Researcher: The target is a DUF1934 domain-containing protein from Bacillota: MTQFIVLKDKISDQKIYEGEGTISFEGKEKKKIAFHDKQASYIYKLYKDHCEIISESEMKVCLSLYPCQKGAGTIETPFGVIDVTTQTQKYEISEYLIELAYTLSLQGDEQLFHFGLELIEKE

The starting binder is a nanobody: ELQLVESGGGLVQAGGSLTVSCAASGRSIRIFELGWSRQAPGKERELVAGITFAGVTKYADSVKGRFTISRDNAKNTLYLQMNSLKPEDTAMYYCAASRNIYALSGTLSNYQYWGQGTQVTVSG

In silico complex, binder last:
Amino acid sequence: MTQFIVLKDKISDQKIYEGEGTISFEGKEKKKIAFHDKQASYIYKLYKDHCEIISESEMKVCLSLYPCQKGAGTIETPFGVIDVTTQTQKYEISEYLIELAYTLSLQGDEQLFHFGLELIEKE
Amino acid sequence: ELQLVESGGGLVQAGGSLTVSCAASGRSIRIFELGWSRQAPGKERELVAGITFAGVTKYADSVKGRFTISRDNAKNTLYLQMNSLKPEDTAMYYCAASRNIYALSGTLSNYQYWGQGTQVTVSG
Repeated sequence: MTQFIVLKDKISDQKIYEGEGTISFEGKEKKKIAFHDKQASYIYKLYKDHCEIISESEMKVCLSLYPCQKGAGTIETPFGVIDVTTQTQKYEISEYLIELAYTLSLQGDEQLFHFGLELIEKE
Repeated sequence: ELQLVESGGGLVQAGGSLTVSCAASGRSIRIFELGWSRQAPGKERELVAGITFAGVTKYADSVKGRFTISRDNAKNTLYLQMNSLKPEDTAMYYCAASRNIYALSGTLSNYQYWGQGTQVTVSG
């Protein structure tokens, strides 16, 4: 089924994506949200106790996020695969909002990400 | 907090070459995506080149093959080498950085940090 969605960078208050997305279910405990534009594709997989974020443009980023704990991920580049770790600070999943804040660690450097993904009902 | 300052702009003859630089301070650029944009008089700002933290590059069609973006994380500096310059390359050139590792989308809104700009003028 399709739904209007908004992906927002909560740190800068900027919209990253606004448009249609596909909502699907794989069993009772897994929800998948997929959307894309000319530049990138995005997949959020919501499990009972964690989520996975997959995005792909010139690089493919795959992250596993667990509430209030450490997770892992990879960044696939034309030059090889880089392993990363995550630490989740905010993990809020509702019917209409997925809000995730996490630190991504790479080779001793850290960067905070904070995204809100809104599912907007079509009438 | 990350701050960006451009330099190296100036007047150059058509067909000439020029390198503009962007010095970063306050934070390391290592995990940032970086880019150059430009704004000509009376025109909208446009992204001309981008580079990921892993060194993956992307160019606007109008500069592809003539411009080269590079980064030096040890010097905390971003560069744009501009060759075969044309009068239509005349613009204020801005350095930009993004916390979002997807910023190579070519969308100005994906960049959160901007420099003040350096003027490049190409005379025919």

How does it sit on the target?

Modeller: Every structure here is computed, and each effect comes from a prediction of the interface, not a measurement. Numbering is sequential along each chain, with no antibody scheme.

In the binder's CDR1, Arg30 forms a salt bridge with target Asp109, and Ile31 lies against target Leu106 and Gln111. In CDR2, Thr52, Phe53, Ala54 and Val56 cover a patch including target Met59, Ile75, Thr77 and Pro78, while Lys58 pairs with target Glu58. In CDR3, Arg99 pairs with target Asp9, Ile101 meets target Phe113, and Tyr102 rests on target Tyr42, Ser55 and Val61. Each mutant is compared with the parent sequence, meaning the best design so far.

Researcher: Should I worry that changing lysine 58 to tyrosine might wreck binding?

Modeller: Yes, binding is predicted to worsen sharply. Binder Lys58 offers a positive charge to target Glu58, which tyrosine cannot do. That loss may matter in this parent, but the mutant has no reliable pose to confirm it. Lysine stays.

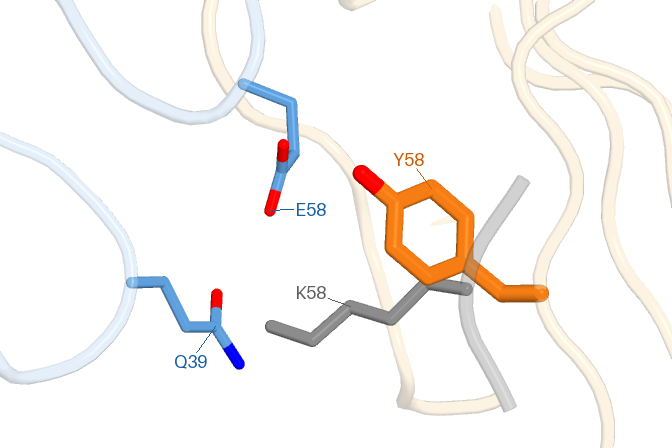
Lysine 58 to tyrosine, with the old side chain in gray, the new one in orange, and target Gln39 and Glu58 in blue. These views use one predicted model apiece and draw its polar contacts as dashes; only those that persist from model to model count as bonds in the text.

Researcher: Briefly, how does arginine 30 to histidine change binding?

Modeller: It badly erodes predicted binding, so it is dropped. Histidine is shorter and mostly neutral, an unlikely stand-in for the salt bridge to target Asp109. This particular parent may depend on that pairing, though the mutant cannot be placed with confidence.

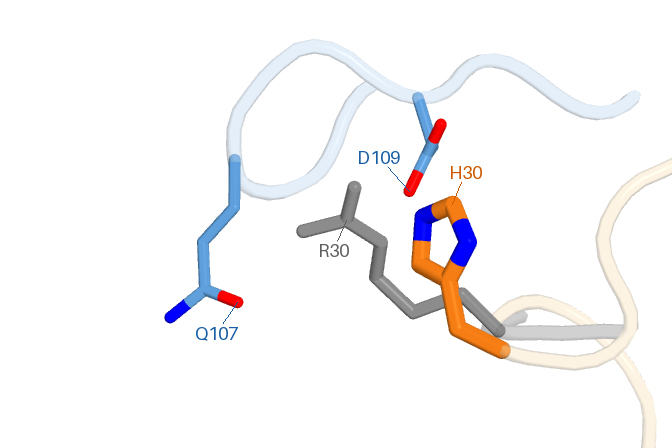
Arginine 30 to histidine, laid onto the earlier design's pose, near target Gln107 and Asp109.

Researcher: Which way does binding move with phenylalanine 32 to tyrosine?

Modeller: Steeply downward in the prediction. Binder Phe32 only grazes target Gln111, and the mutant has no dependable pose, so the contacts don't explain why an added hydroxyl costs so much. Phenylalanine stays.

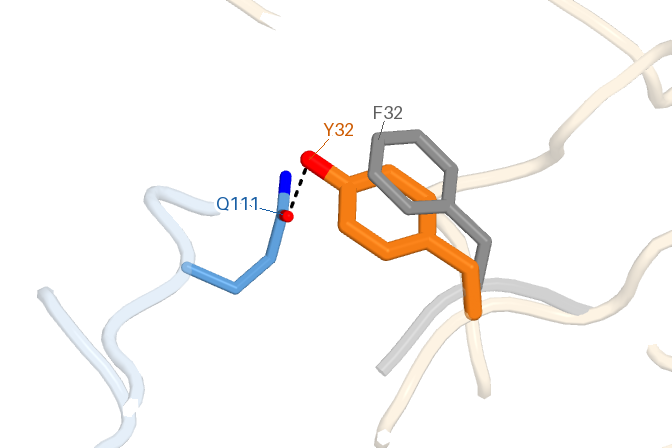
Phenylalanine 32 to tyrosine, beside target Gln111.

Researcher: Is arginine 27 to lysine a risk to binding?

Modeller: Yes, binding is expected to be far worse. The charge is conserved, and binder Arg27 makes only glancing contact with target Glu110, yet the mutant's placement becomes uncertain. The cause is unclear, and the starting design remains the parent sequence.

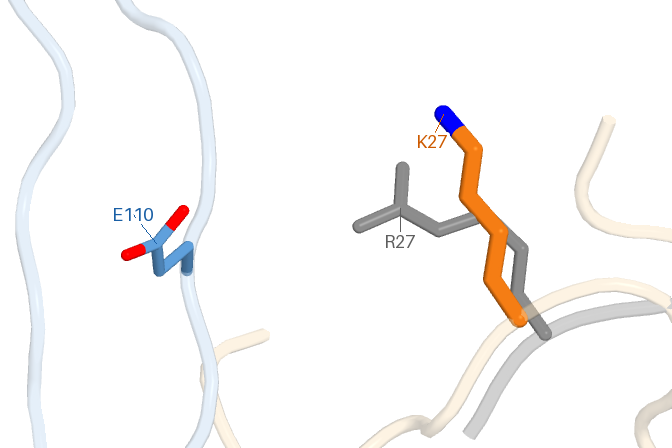
Arginine 27 to lysine, beside target Glu110.

Researcher: What does alanine 103 to glycine do?

Modeller: It boosts predicted binding. Binder Ala103 has no steady target contact, whereas Gly103 brushes target Ser57, Glu58 and Met59. Backbone hydrogen bonds also appear from binder Leu104 to target Glu58 and from binder Ile31 to target Gln111. Glycine's small size and flexibility probably let CDR3 settle against this target loop. The mutant becomes the parent sequence.

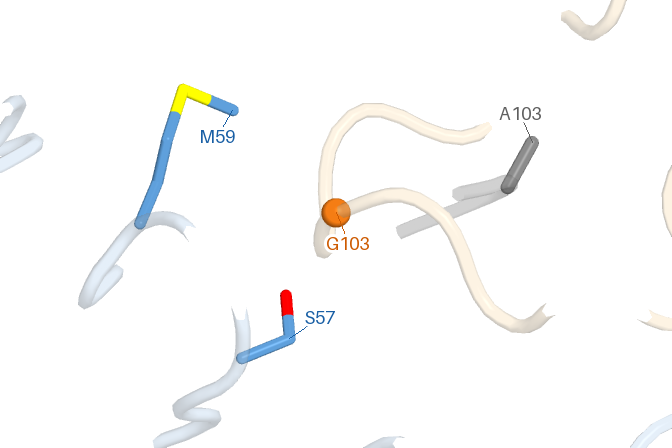
Alanine 103 to glycine, with the old binder laid onto the new pose, near target Ser57 and Met59.

Researcher: What is the direction for isoleucine 31 to leucine together with glycine 106 to arginine?

Modeller: Upward: modelled binding improves greatly, and both substitutions are carried forward. Binder Leu31 keeps the isoleucine's contacts and also reaches target Leu104 and Glu110. Where glycine hardly meets target Gln39, binder Arg106 lies against it and forms a salt bridge with target Glu58, which binder Lys58 gives up. Both the fuller packing and the new charge pairing could help, but their shares cannot be separated.

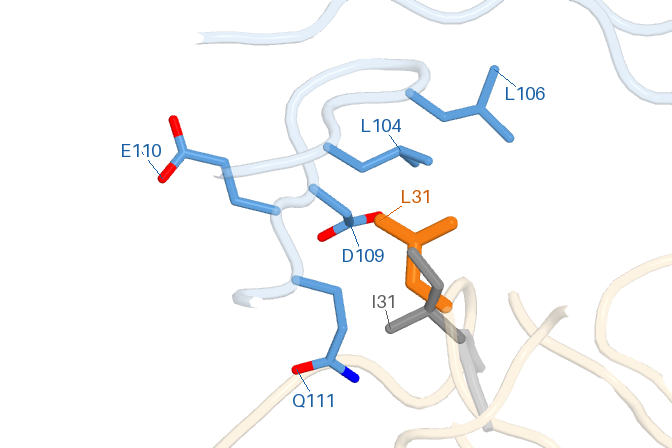
Isoleucine 31 to leucine, among target Leu104, Leu106, Asp109, Glu110 and Gln111.

Researcher: Could changing the binder's leucine 104 to arginine hurt?

Modeller: Yes, predicted binding falls a long way. The leucine rests on target Glu58 and makes a backbone hydrogen bond to it. Arginine instead meets target Ile16, pairs with target Asp37 and hydrogen-bonds to target Tyr42. These new contacts apparently fail to make up for this residue leaving Glu58, and leucine is kept.

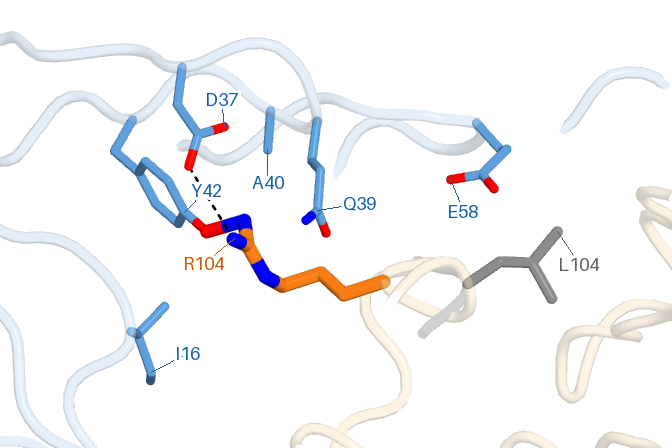
Leucine 104 to arginine, with target Ile16, Asp37, Tyr42 and Glu58.

Researcher: How do leucine 31 to isoleucine and arginine 106 to serine affect binding as a pair?

Modeller: They erode computed binding heavily. Binder Ile31 lacks the leucine's contact with target Leu104 and its backbone hydrogen bond to target Gln111. Binder Ser106 hydrogen-bonds to target Gln39 but cannot form the salt bridge with target Glu58. Either substitution could be responsible, and neither is kept.

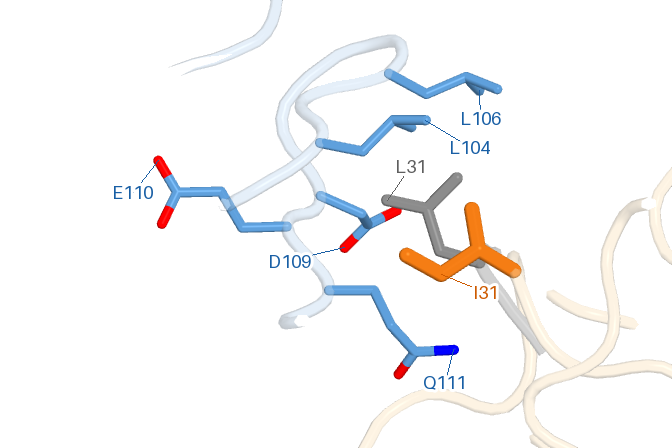
Leucine 31 to isoleucine, among target Leu104, Leu106, Asp109, Glu110 and Gln111.

Researcher: Where does binding go with alanine 54 to arginine plus arginine 99 to asparagine?

Modeller: Far downward, as modelled, so the parent sequence stands. Binder Ala54 sits against target Thr77, and binder Arg99 now lies along target Ile11 and Gln111. The mutant has no trustworthy pose, so crowding at 54 and lost reach at 99 are only possibilities.

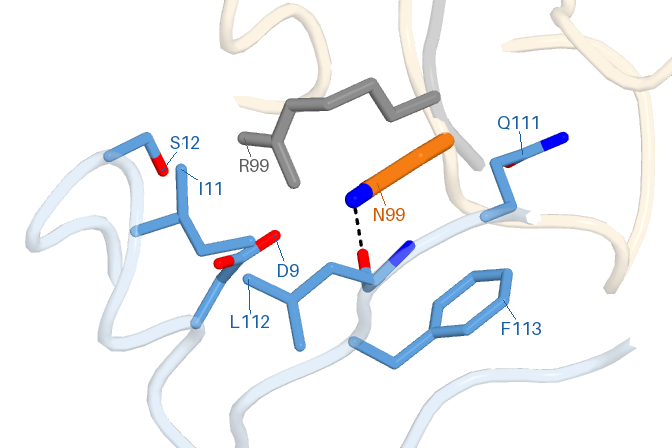
Arginine 99 to asparagine, near target Asp9, Ile11, Gln111 and Phe113.

Researcher: Should I be concerned about the binder's leucine 104 to aspartate?

Modeller: Yes, binding is predicted to suffer greatly. Aspartate touches target Gln39 and gives up the packing and backbone hydrogen bond at target Glu58. Like charges may repel, but arginine fares badly too, which suggests that leucine's uncharged fit is what counts. Leucine stays.

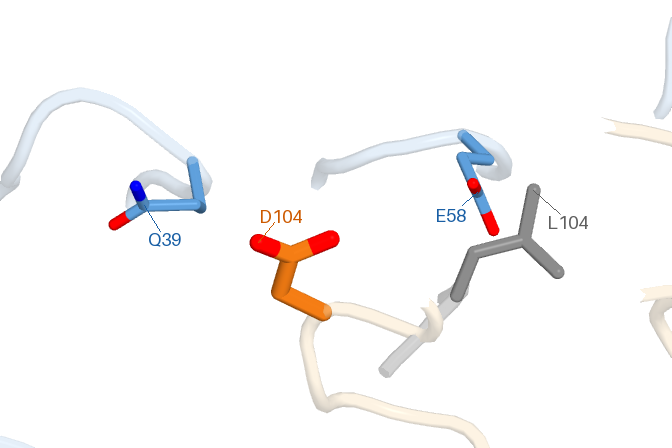
Leucine 104 to aspartate, with target Gln39 and Glu58.

Researcher: What does the binder's tyrosine 102 to valine do?

Modeller: It strengthens predicted binding. The tyrosine contacts target Val61, Leu63, Phe113 and Phe115, with hydrogen bonds to target Ser57 and the target's own Tyr102. Valine lies instead along target Ser55, Glu56 and Ser57, and its backbone hydrogen-bonds to that of target Met59. Binder Ile101 picks up target Val61. Valine favors an extended backbone, which may suit this pairing. This mutant is the new parent sequence.

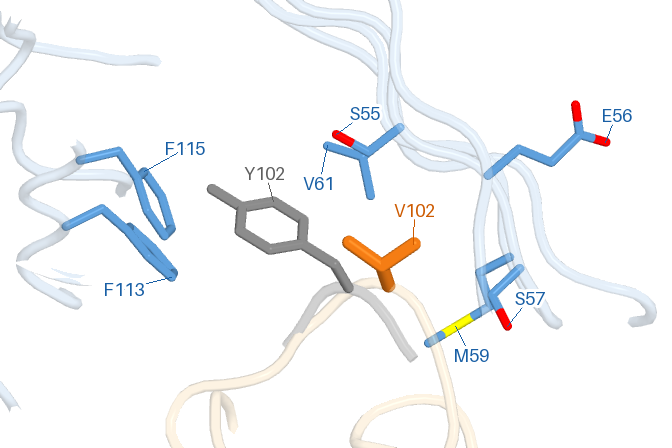
Tyrosine 102 to valine, with target Ser55, Glu56, Ser57, Met59, Val61, Phe113 and Phe115.

Researcher: Which direction does arginine 99 to isoleucine take?

Modeller: Downward: computed binding deteriorates severely. Isoleucine trades the arginine's contacts with target Ile11 and Gln111 for target Asp9, Ile16 and Phe115. Meanwhile, binder Arg27 loses its hydrogen bonds to target Glu110 and Gln111, and binder Leu31 leaves target Leu106. The change seems to loosen CDR1 as well, and it is discarded.

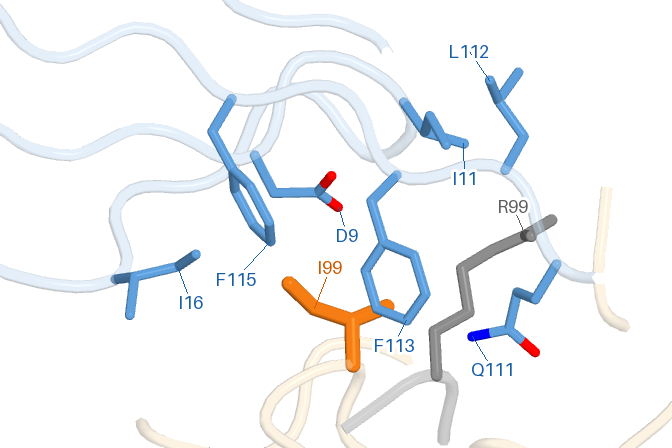
Arginine 99 to isoleucine, near target Asp9, Ile11, Ile16, Gln111 and Phe115.

Researcher: Might arginine 99 to glutamate damage binding?

Modeller: Yes, a large loss is predicted. Glutamate puts a negative charge close to target Asp9, and binder Arg27 loses the same hydrogen bonds. Repulsion probably contributes, but neutral isoleucine also does poorly, so arginine's long reach across target Ile11 and Gln111 likely matters. Arginine is retained.

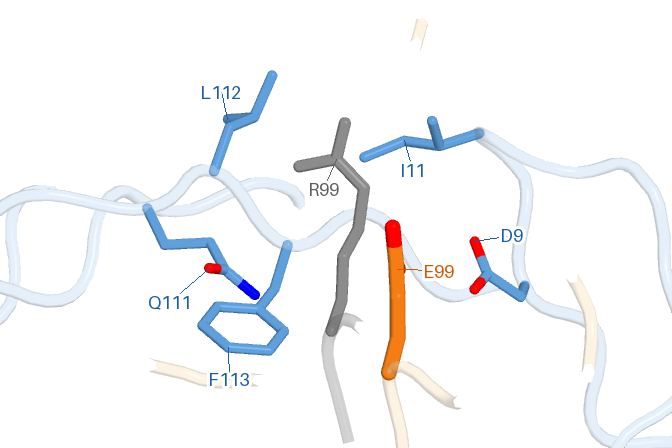
Arginine 99 to glutamate, near target Asp9, Ile11 and Gln111.

Researcher: How does arginine 30 to serine change things?

Modeller: It leaves predicted binding about as it is. Binder Arg30 hydrogen-bonds to target Gln107 and forms a salt bridge with target Asp109, while serine makes just a hydrogen bond to that aspartate. The salt bridge appears dispensable in this parent. With no clear gain, Arg30 stays.

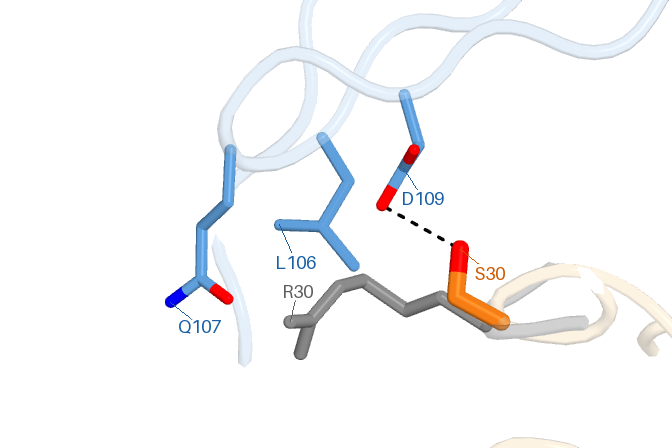
Arginine 30 to serine, beside target Leu106, Gln107 and Asp109.

Researcher: Is there a shift either way for serine 28 to histidine with arginine 30 to histidine?

Modeller: No clear shift is predicted, and the parent sequence holds. Binder Ser28 only skims target Asp109, whereas both histidines hydrogen-bond to it, and His30 also rests against it and target Leu106. Histidine at 30 is very costly in the starting design, so either His28 compensates or the substitutions adopted since make the position more forgiving.

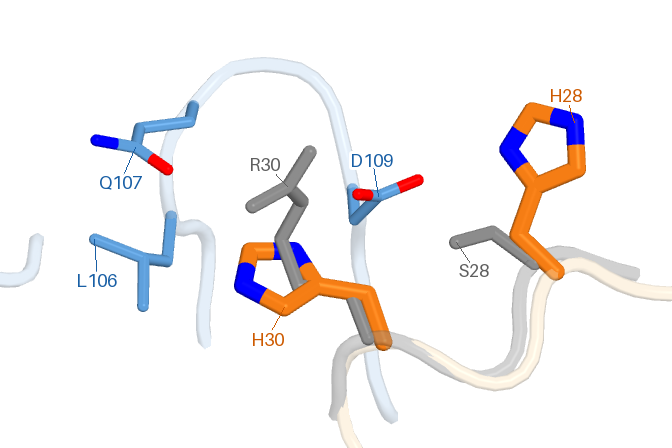
Serine 28 to histidine and arginine 30 to histidine, beside target Leu106, Gln107 and Asp109.

Researcher: Should phenylalanine 32 to glutamine with isoleucine 101 to valine worry me?

Modeller: Yes, binding is expected to weaken drastically. In the parent, binder Phe32 leans on target Gln111, and binder Ile101 on target Val61 and Phe113. Both substitutions remove hydrophobic surface, but without a credible pose or separate mutants, neither can take the blame. Both are dropped.

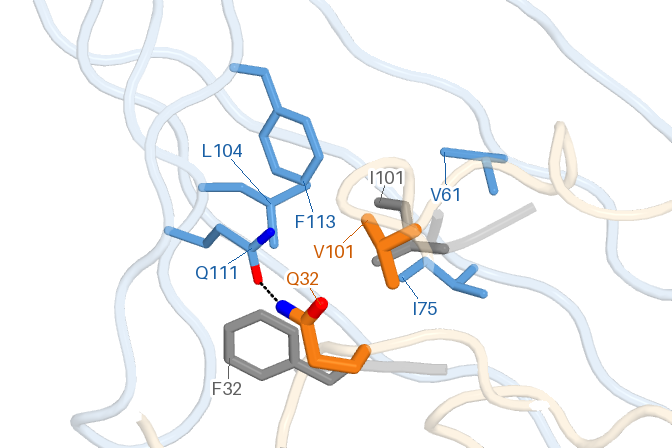
Phenylalanine 32 to glutamine and isoleucine 101 to valine, with target Val61, Ile75, Leu104, Gln111 and Phe113.

Researcher: What is the effect of glycine 103 to tyrosine?

Modeller: It erodes modelled binding. Glycine sits lightly against target Ser57 through Met59, while the tyrosine reaches target Leu7, Ile16 and Tyr42, and the pose shifts. Binder Leu31 loses target Leu104, and binder Phe32 loses target Gln111. Making room for the ring seems to cost contacts elsewhere, so glycine remains.

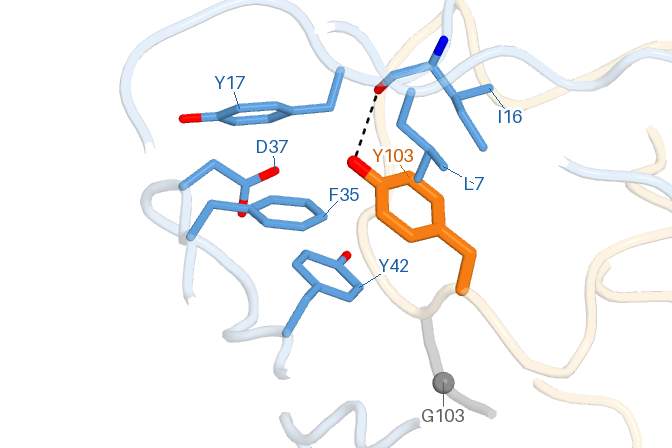
Glycine 103 to tyrosine, with the old binder laid onto the new pose, near target Leu7, Ile16 and Tyr42.

Researcher: Which way does binding go for arginine 30 to tyrosine with glycine 103 to alanine?

Modeller: Sharply downward in the prediction, and neither is adopted. Binder Tyr30 contacts target Leu106 and Asp109 and keeps a hydrogen bond to target Gln107, without the salt bridge. Binder Ala103 makes a backbone hydrogen bond to target Tyr42, while binder Ile101 loses target Val61 and binder Val102 loses target Glu56. The earlier preference for glycine makes alanine a suspect, but this pair does not isolate it.

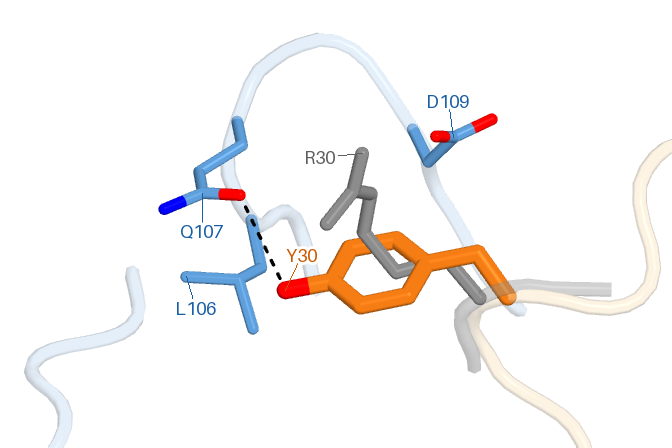
Arginine 30 to tyrosine, beside target Leu106, Gln107 and Asp109.

Researcher: Which design ranks highest overall?

Modeller: The one combining isoleucine 31 to leucine, tyrosine 102 to valine, alanine 103 to glycine and glycine 106 to arginine. Its predicted binding is far better than the start's, and its interface is modelled with confidence: ELQLVESGGGLVQAGGSLTVSCAASGRSIRLFELGWSRQAPGKERELVAGITFAGVTKYADSVKGRFTISRDNAKNTLYLQMNSLKPEDTAMYYCAASRNIVGLSRTLSNYQYWGQGTQVTVSG

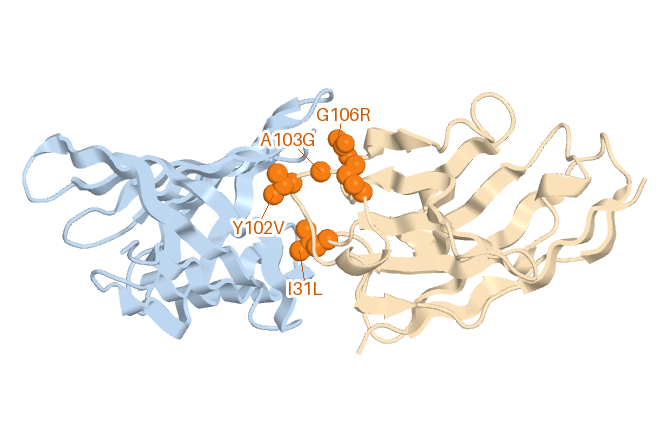
The whole final complex, with the target in pale blue, the binder in pale orange, and side chains that differ from the start as orange spheres.

Researcher: What does this target want from a binder?

Modeller: The predictions favor a CDR3 that fits closely along target Ser55 to Met59, with compact valine at binder position 102, glycine at 103 and leucine at 104. They also favor, as a pair, binder Arg106 against target Glu58 and binder Leu31 against target Leu104, Leu106 and Gln111. Binder position 99 does best with arginine, spanning target Ile11 and Gln111. Binder Phe53 and Ile101 supply hydrophobic contact, though neither is varied alone. Binder Arg27, Phe32 and Lys58 look worth keeping, on less certain structural evidence, while position 30 accepts serine in the improved design.

The predictions disfavor either charge at binder position 104, isoleucine or glutamate at 99, and added bulk at 103. New contacts toward target Ile16 and Tyr42 repeatedly accompany weaker predicted binding, so the safer choice is to preserve the hold around target Glu58 and Gln111.